# Side-chain changes in a minibinder against an Erysipelotrichaceae FMN-binding protein

A leucine midway along the target's N-terminal helix stands out in a strip of leucines and alanines, a surface with few polar side chains. The target is an FMN-binding protein from Erysipelotrichaceae, and the binder is a helical miniprotein of 94 residues.

Target sequence: MRKTLILLAAALLCACSANVKKEAVSKEGDNEIRVAVEMNGADVVSVSIDETEEGVSKKELGDEYGLKRASGIGKEWDEQIAFLESYLAAHGAQDLLYDAQGRALNADVLSGCTISIQKYVQTYAQALDTEN

Starting binder: SPEEEVAAGKFILGIAKMSPKAQRMILDTTLLKHKQMGASKKQLQALRSMFLIVMKLVARVIEEGKYDLESPKGIEQMSDYVDEEMEKVEKANQ

Computed backbone of the complex, before any changes:
């Protein structure tokens, strides 16, 4: 006994629950910002942000990038970007406020991320607008 | 189960009533998600073929008005018709 309509319906419904990846790239001079977003329906599941300077990834550099000692919170660039990734996945971007240098004014962001973030959040918004 | 068949039939019927553009968007999105989930080229081709053939068969059922698609029995009759036609297609491709 064959049930074509059940098989097709199951395949269509299975795909509705599958996560979808969206991505955007921004460029400033020789720097490239890449943001990837994993979606489940309308919900953001994860956010990945990186920036390359002259072809070198800041995430791959880790502590070699050298922000940690200069930051007021003792956190490296990759640690601060991981905080921003988690913040965007949990809260989105709609409540973010920025100073003239693009740093967050929001206390709950500043606890883990004091770097300029406006450019990353703009690229995140572009990724969300991308059609798959 | 008869309940699952009727629910699936109603779901598929809803898609068959959409525009060709909406149907294509559902198909393309579905194929992309299955590809991301690890489906092979053969599996994707089978899914594409099944979707397109079923859309044509259900459109024919709607147009010809053979069954009372507002009733569970009519949906079951449509489902049986689709199964019979899919069996013919498979035999023709052997």
């Amino acid at each position: 006994m064959r049930k074509t309509l059940i098989l097709l319906a199951a395949a269509l419904l299975c795909a509705c629950s599958a996560n979808v990846k969206k991505e955007a790239v921004s460029k400033e001079g020789d720097n490239e910002i890449r943001v990837a977003v994993e979606m489940n329906g309308a919900d953001v599941v994860s956010v990945s942000i990186d920036e390359t300077e002259e072809g070198v990834s800041k995430k791959e550099l880790g502590d070699e990038y050298g922000l940690k000692r200069a930051s007021g919170i003792g956190k490296e660039w990759d640690e601060q970007i991981a905080f921003l990734e988690s913040y965007l996945a949990a809260h989105g971007a709609q409540d973010l406020l920025y100073d003239a240098q693009g740093r967050a004014l929001n206390a709950d962001v500043l606890s883990g991320c004091t770097i300029s973030i406006q450019k990353y959040v703009q690229t995140y918004a572009q990724a969300l607008d991308t059609e798959n | 189960s008869p309940e699952e068949e009727v629910a699936a039939g109603k779901f598929i019927l809803g898609i068959a009533k959409m525009s060709p553009k909406a149907q294509r968007m559902i198909l393309d999105t579905t194929l992309l998600k299955h590809k991301q989930m690890g489906a092979s080229k053969k599996q994707l081709q089978a899914l594409r073929s099944m979707f397109l053939i079923v859309m044509k068969l259900v459109a024919r059922v709607i147009e010809e008005g053979k069954y009372d698609l507002e009733s569970p029995k009519g949906i079951e009759q449509m489902s049986d018709y689709v199964d019979e036609e899919m069996e013919k297609v498979e035999k023709a491709n052997q």

All structures and binding effects described here are computed predictions, not laboratory measurements. Each design is compared with the template, the best design up to that point. Changes are always in the binder.

## The target's N-terminal helix

The first design combines Leu32Asp, Val82Phe and Met86Ala, and predicted affinity falls. In the template, Val82 and Met86 cover target Thr4, Val82 also meets target Leu5, and Leu32 rests on target Asn132. The variant cannot be placed reliably, so crowding by phenylalanine and a gap left by alanine are only possibilities.

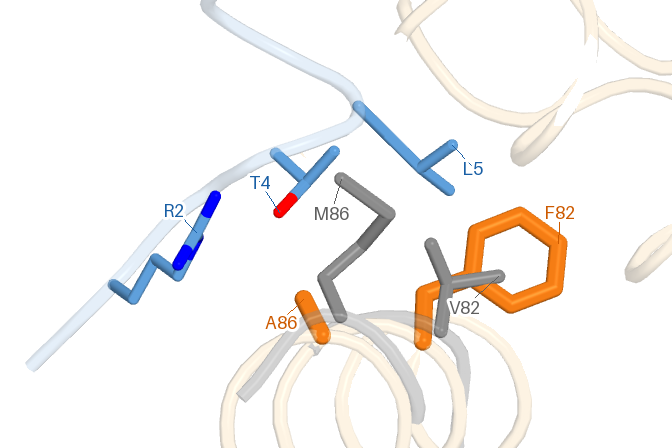
Val82Phe and Met86Ala, overlaid on the template's pose near target Thr4 and Leu5, with old side chains gray, new ones orange and target residues blue. Only one of the repeated predictions is pictured each time, with dashes for its possible hydrogen bonds; the text counts only contacts that most of the models share.

Ser1Gly, Met50Arg, Glu76Lys and Val82Ile together leave predicted affinity about level. Ile82 keeps valine's contacts with target Thr4 and Leu5, while Arg50 keeps Thr4 but loses Leu8. Lys76 brings a like charge near target Lys3, and position 1 stays off the interface.

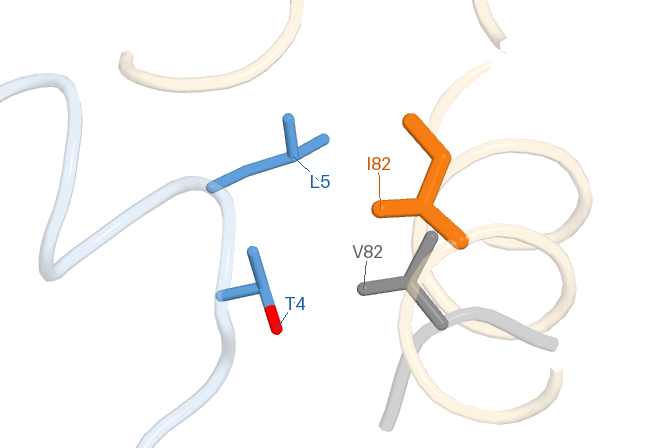
Val82Ile beside target Thr4 and Leu5.

With Ser79Tyr, Val82Met and Met86Leu, the design is inferior by the score. The original side chains lie against target Thr4 or Leu5. Larger residues at 79 and 82 may overfill this patch, though no dependable model of the complex confirms it.

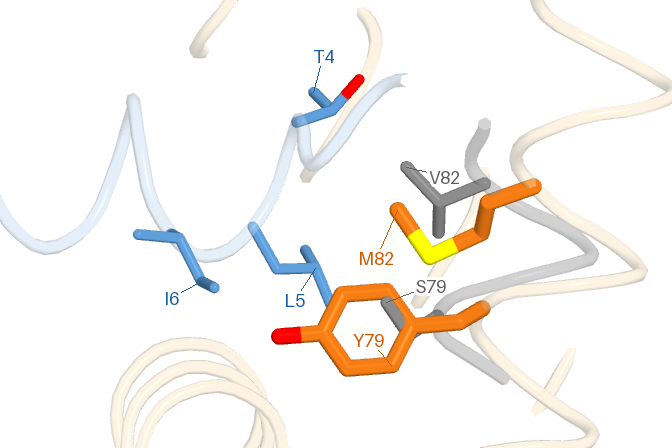
Ser79Tyr and Val82Met, overlaid on the template's pose near target Thr4, Leu5 and Ile6.

For Ala8Met, Phe11Trp, Ile12Met and Met50Trp, the predicted effect is negative. These positions line the target helix from Thr4 to Leu13. The replacements remain hydrophobic, so added bulk is a plausible cause, but their contacts are uncertain.

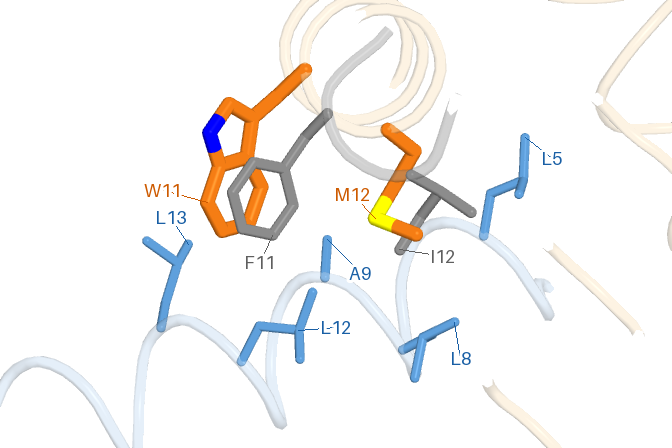
Ile12Met and Phe11Trp with target Leu5, Leu8, Ala9, Leu12 and Leu13.

The next design carries Thr30Ile, Lys33Glu and Val82Arg, and predicted affinity falls sharply. In the template, Thr30 sits against target Leu12 and Ala15, and Lys33 hydrogen-bonds to the Ala15 backbone. Glutamate cannot donate such a bond, and Arg82 would put a charge beside target Leu5. Either could matter, but the binding arrangement is unresolved.

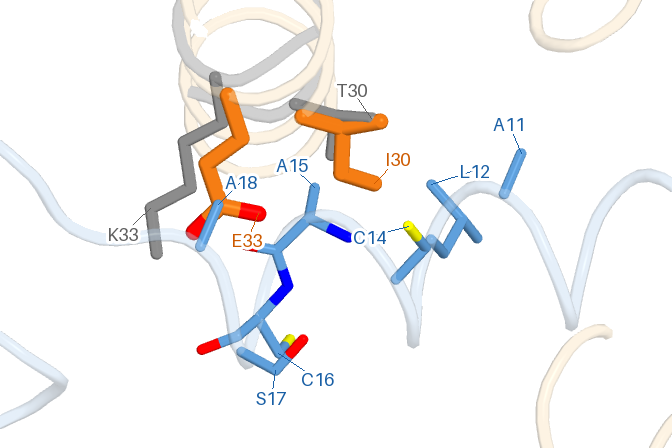
Lys33Glu and Thr30Ile, overlaid on the template's pose near target Leu12, Ala15 and Ala18.

## The helix flanks and the adjoining strand

Leu32Ile alone has no appreciable predicted effect. Ile32 gives up leucine's contact with target Asn132, and binder Lys33 loses target Ala18, suggesting that these contacts contribute little in this template.

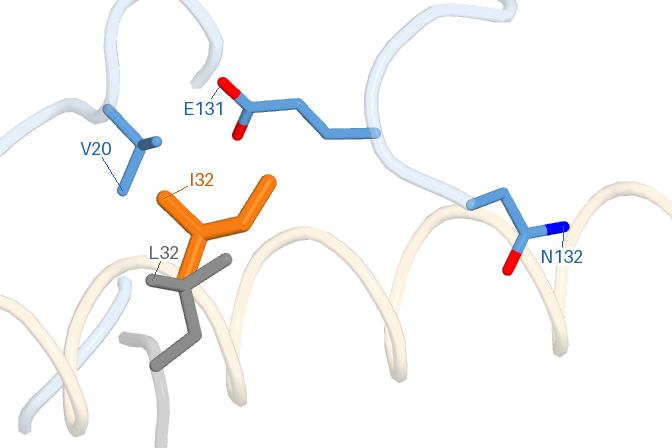
Leu32Ile near target Val20, Glu131 and Asn132.

Lys33Trp, Leu47Tyr and Asp83Trp give a design that is inferior by the score. Template Leu47 touches target Ala11, and Asp83 hydrogen-bonds to both the backbone and side chain of target Thr4. Tryptophan cannot replace aspartate as an acceptor, which may explain the result, although the variant has no trustworthy placement.

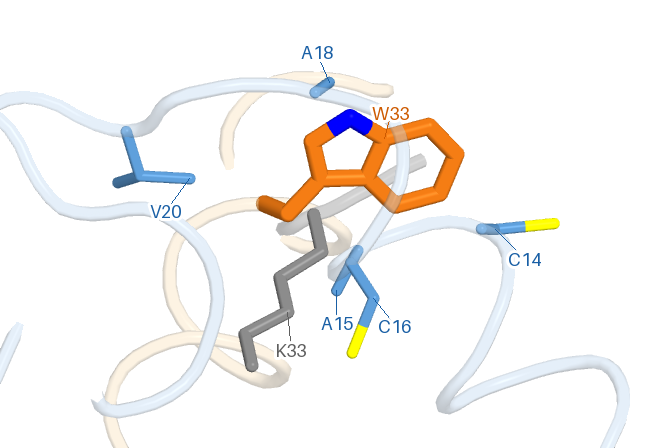
Lys33Trp with target Cys14, Ala15, Ala18 and Val20.

Predicted affinity holds roughly steady with Phe11Leu. The smaller side chain still reaches target Ala9 and Leu13 but no longer Leu12, so the aromatic ring appears dispensable.

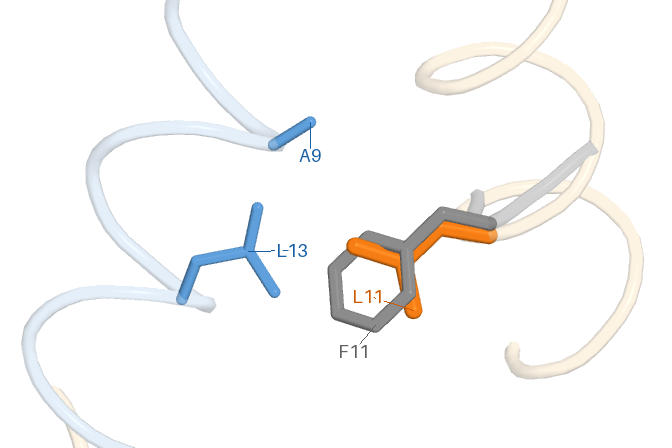
Phe11Leu beside target Ala9 and Leu13, with the old binder overlaid on the new pose.

Glu87Phe is about equal by the score. Neither side chain settles against the target, so the added hydrophobic surface has no partner. The starting binder is still the template.

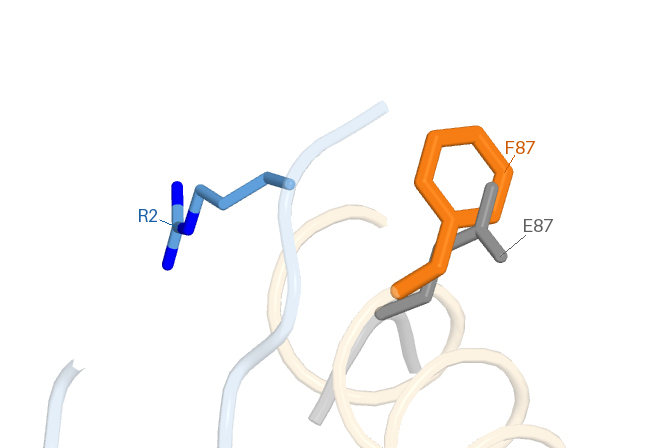
Glu87Phe with target Arg2.

With Ile12Met, Ile26Tyr, Lys33Phe and Val82Ile, predicted affinity rises. Met12 retains target Leu5, Leu8 and Ala9 and adds Leu12. Where Ile26 only grazes that leucine, Tyr26 lies against it and extends to target Cys16 and Gly41. Phe33 gives up lysine's hydrogen bond and covers target Cys14, Ala15 and Val20, while Ile82 keeps valine's partners. Broader nonpolar packing probably explains the gain, though no single change can be credited. This design becomes the template.

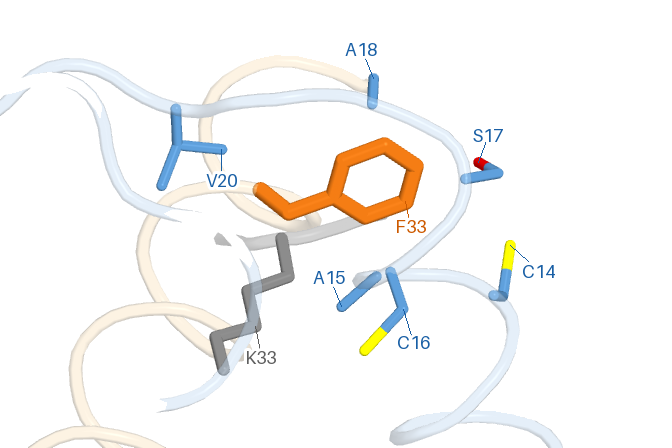
Lys33Phe among target Cys14, Ala15, Ala18 and Val20.

For Glu5Trp, Phe33His and Glu90Lys, the predicted effect is strongly negative. In the template, Glu5 and Glu90 form salt bridges with target Lys3 and Arg2, respectively. The changes remove both acids and put a more polar ring at 33. No reliable complex emerges, so poorer charge matching and weaker hydrophobic packing remain inferences.

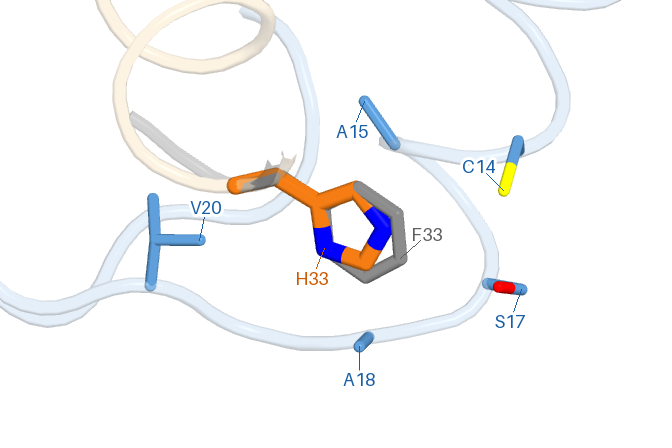
Phe33His near target Cys14, Ala15 and Val20.

Leu32Ile, made in the current template, is superior by the score. Here Leu32 touches target Val20 and Asn132, and isoleucine keeps both while adding Lys22, which binder Met25 now also meets. The same change is neutral in the starting binder, so its value depends on context, perhaps on how the binder's second helix sits against the target strand. Ile32 is carried forward.

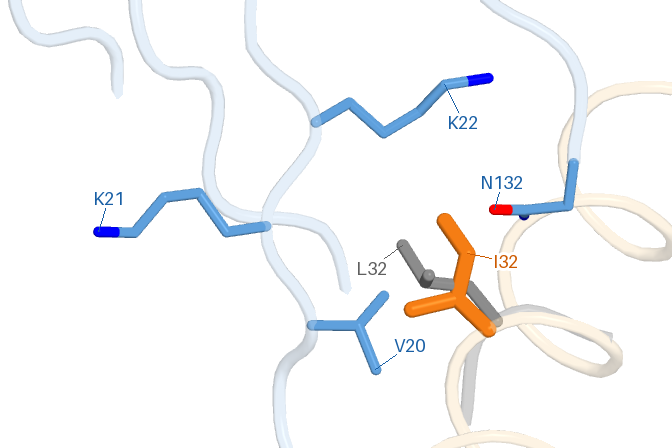
Leu32Ile with target Val20, Lys22 and Asn132.

Glu4Gln, Gly9Asp and Ile32Thr come next, and predicted affinity falls. Threonine, smaller and more polar than isoleucine, keeps only target Val20. Asp9 places a charge against target Leu5, Gln4 makes no steady contact, and binder Glu5 loses its salt bridge to target Lys3. Polar groups on nonpolar surfaces are a likely cost.

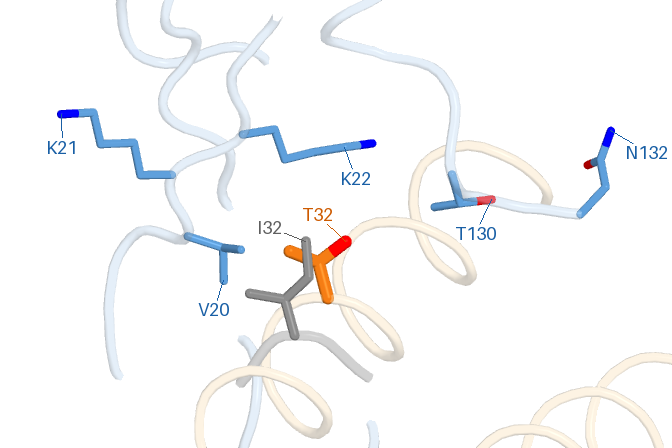
Ile32Thr near target Val20, Lys22 and Asn132.

## The leucine face and its basic edge

The predicted effect of Phe11Leu, Leu47Tyr and Met50Arg is positive. Template Leu47 only brushes target Leu8 and Ala11, whereas Tyr47 packs against both and hydrogen-bonds to the Leu8 backbone. Leu11 releases target Leu12, which binder Ile15 now contacts, and Arg50 largely withdraws from target Thr4 and Leu8. Tyrosine is a plausible contributor, but it is never tested alone and also appears in the earlier, inferior design with Trp33 and Trp83. All three changes enter the template.

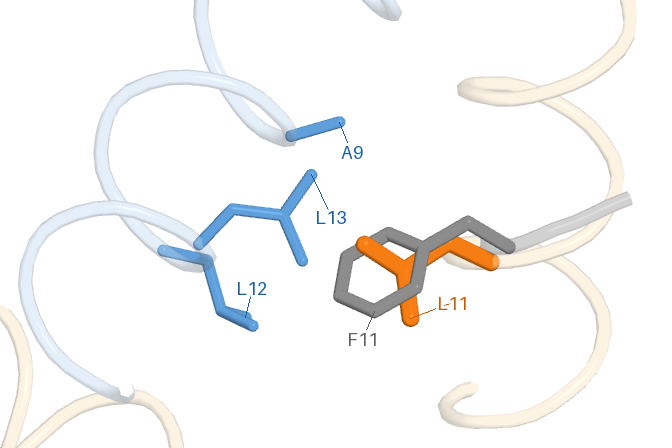
Phe11Leu with target Ala9, Leu12 and Leu13.

A design with Leu11Phe, Met12Ile, Tyr47Phe and Ala59Lys is inferior by the score. Phe47 still covers target Leu8 and Ala11 and, like Phe11, reaches Leu12, but it lacks the hydroxyl for the backbone hydrogen bond. Ile12 keeps methionine's partners, and Lys59 stays clear of the target. The missing hydroxyl may matter, although the salt bridge from binder Arg24 to target Glu131 also disappears.

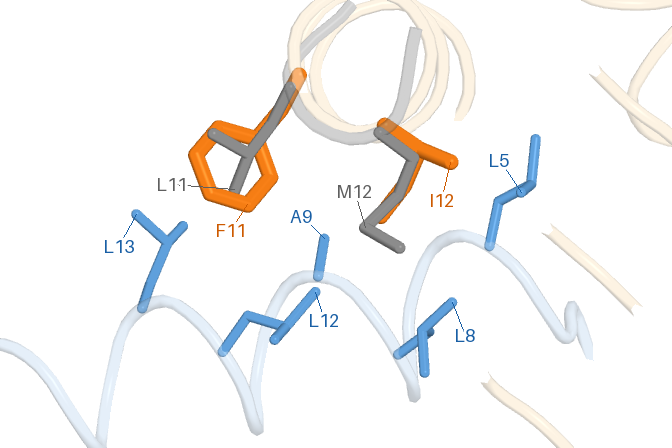
Met12Ile and Leu11Phe along target Leu5, Leu8, Ala9, Leu12 and Leu13.

Glu5Thr leaves predicted affinity essentially unchanged. Threonine loses the salt bridge to target Lys3 and only skims Lys3 and Ile6. That bridge seems expendable, perhaps because binder Asp80 and Asp83 also pair with Lys3 in the template. The change is not kept.

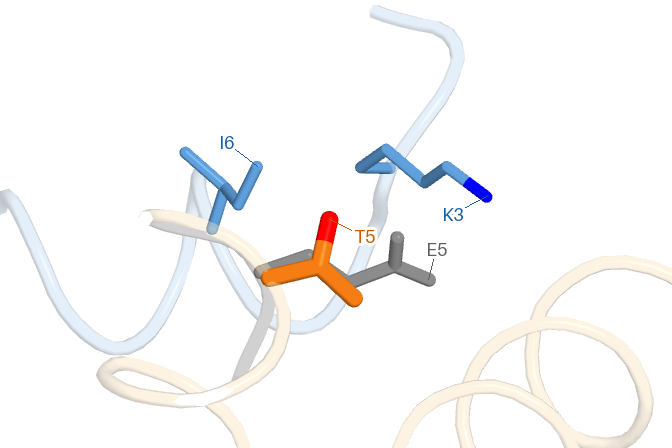
Glu5Thr beside target Lys3 and Ile6.

## The whole interface

The best design carries Phe11Leu, Ile12Met, Ile26Tyr, Leu32Ile, Lys33Phe, Leu47Tyr, Met50Arg and Val82Ile. It is far superior to the start by the score, and its interface is modelled with confidence.

Final binder: SPEEEVAAGKLMLGIAKMSPKAQRMYLDTTLIFHKQMGASKKQLQAYRSRFLIVMKLVARVIEEGKYDLESPKGIEQMSDYIDEEMEKVEKANQ

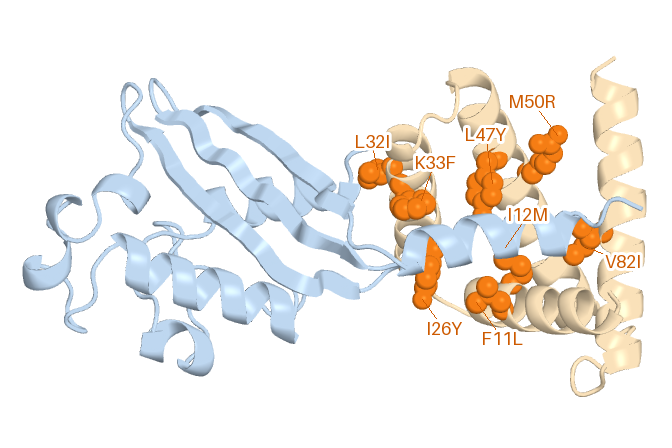
The final complex, with the target pale blue, the binder pale orange and side chains that differ from the start as orange spheres.

The predictions favor a binder that wraps the target's leucine-rich helix in fitted nonpolar side chains: alanine at 8, leucine or phenylalanine at 11, methionine at 12, and valine or isoleucine at 82. Where that helix meets the target's strand and loops, they favor Tyr26, Phe33 and, in that setting, Ile32. Most of these preferences rest on combined changes.

Polar groups in the favored model have specific partners. Binder Tyr47 and His34 bond to the backbone of target Leu8 and Ala11, Asp83 holds target Thr4, and acidic side chains face target Lys3, though Glu5 alone can be spared. The predictions disfavor combinations that pile bulk along the target helix, place large or charged residues at 82, put polar residues at 32, or replace Asp83 or both Glu5 and Glu90 near the target's basic N-terminus.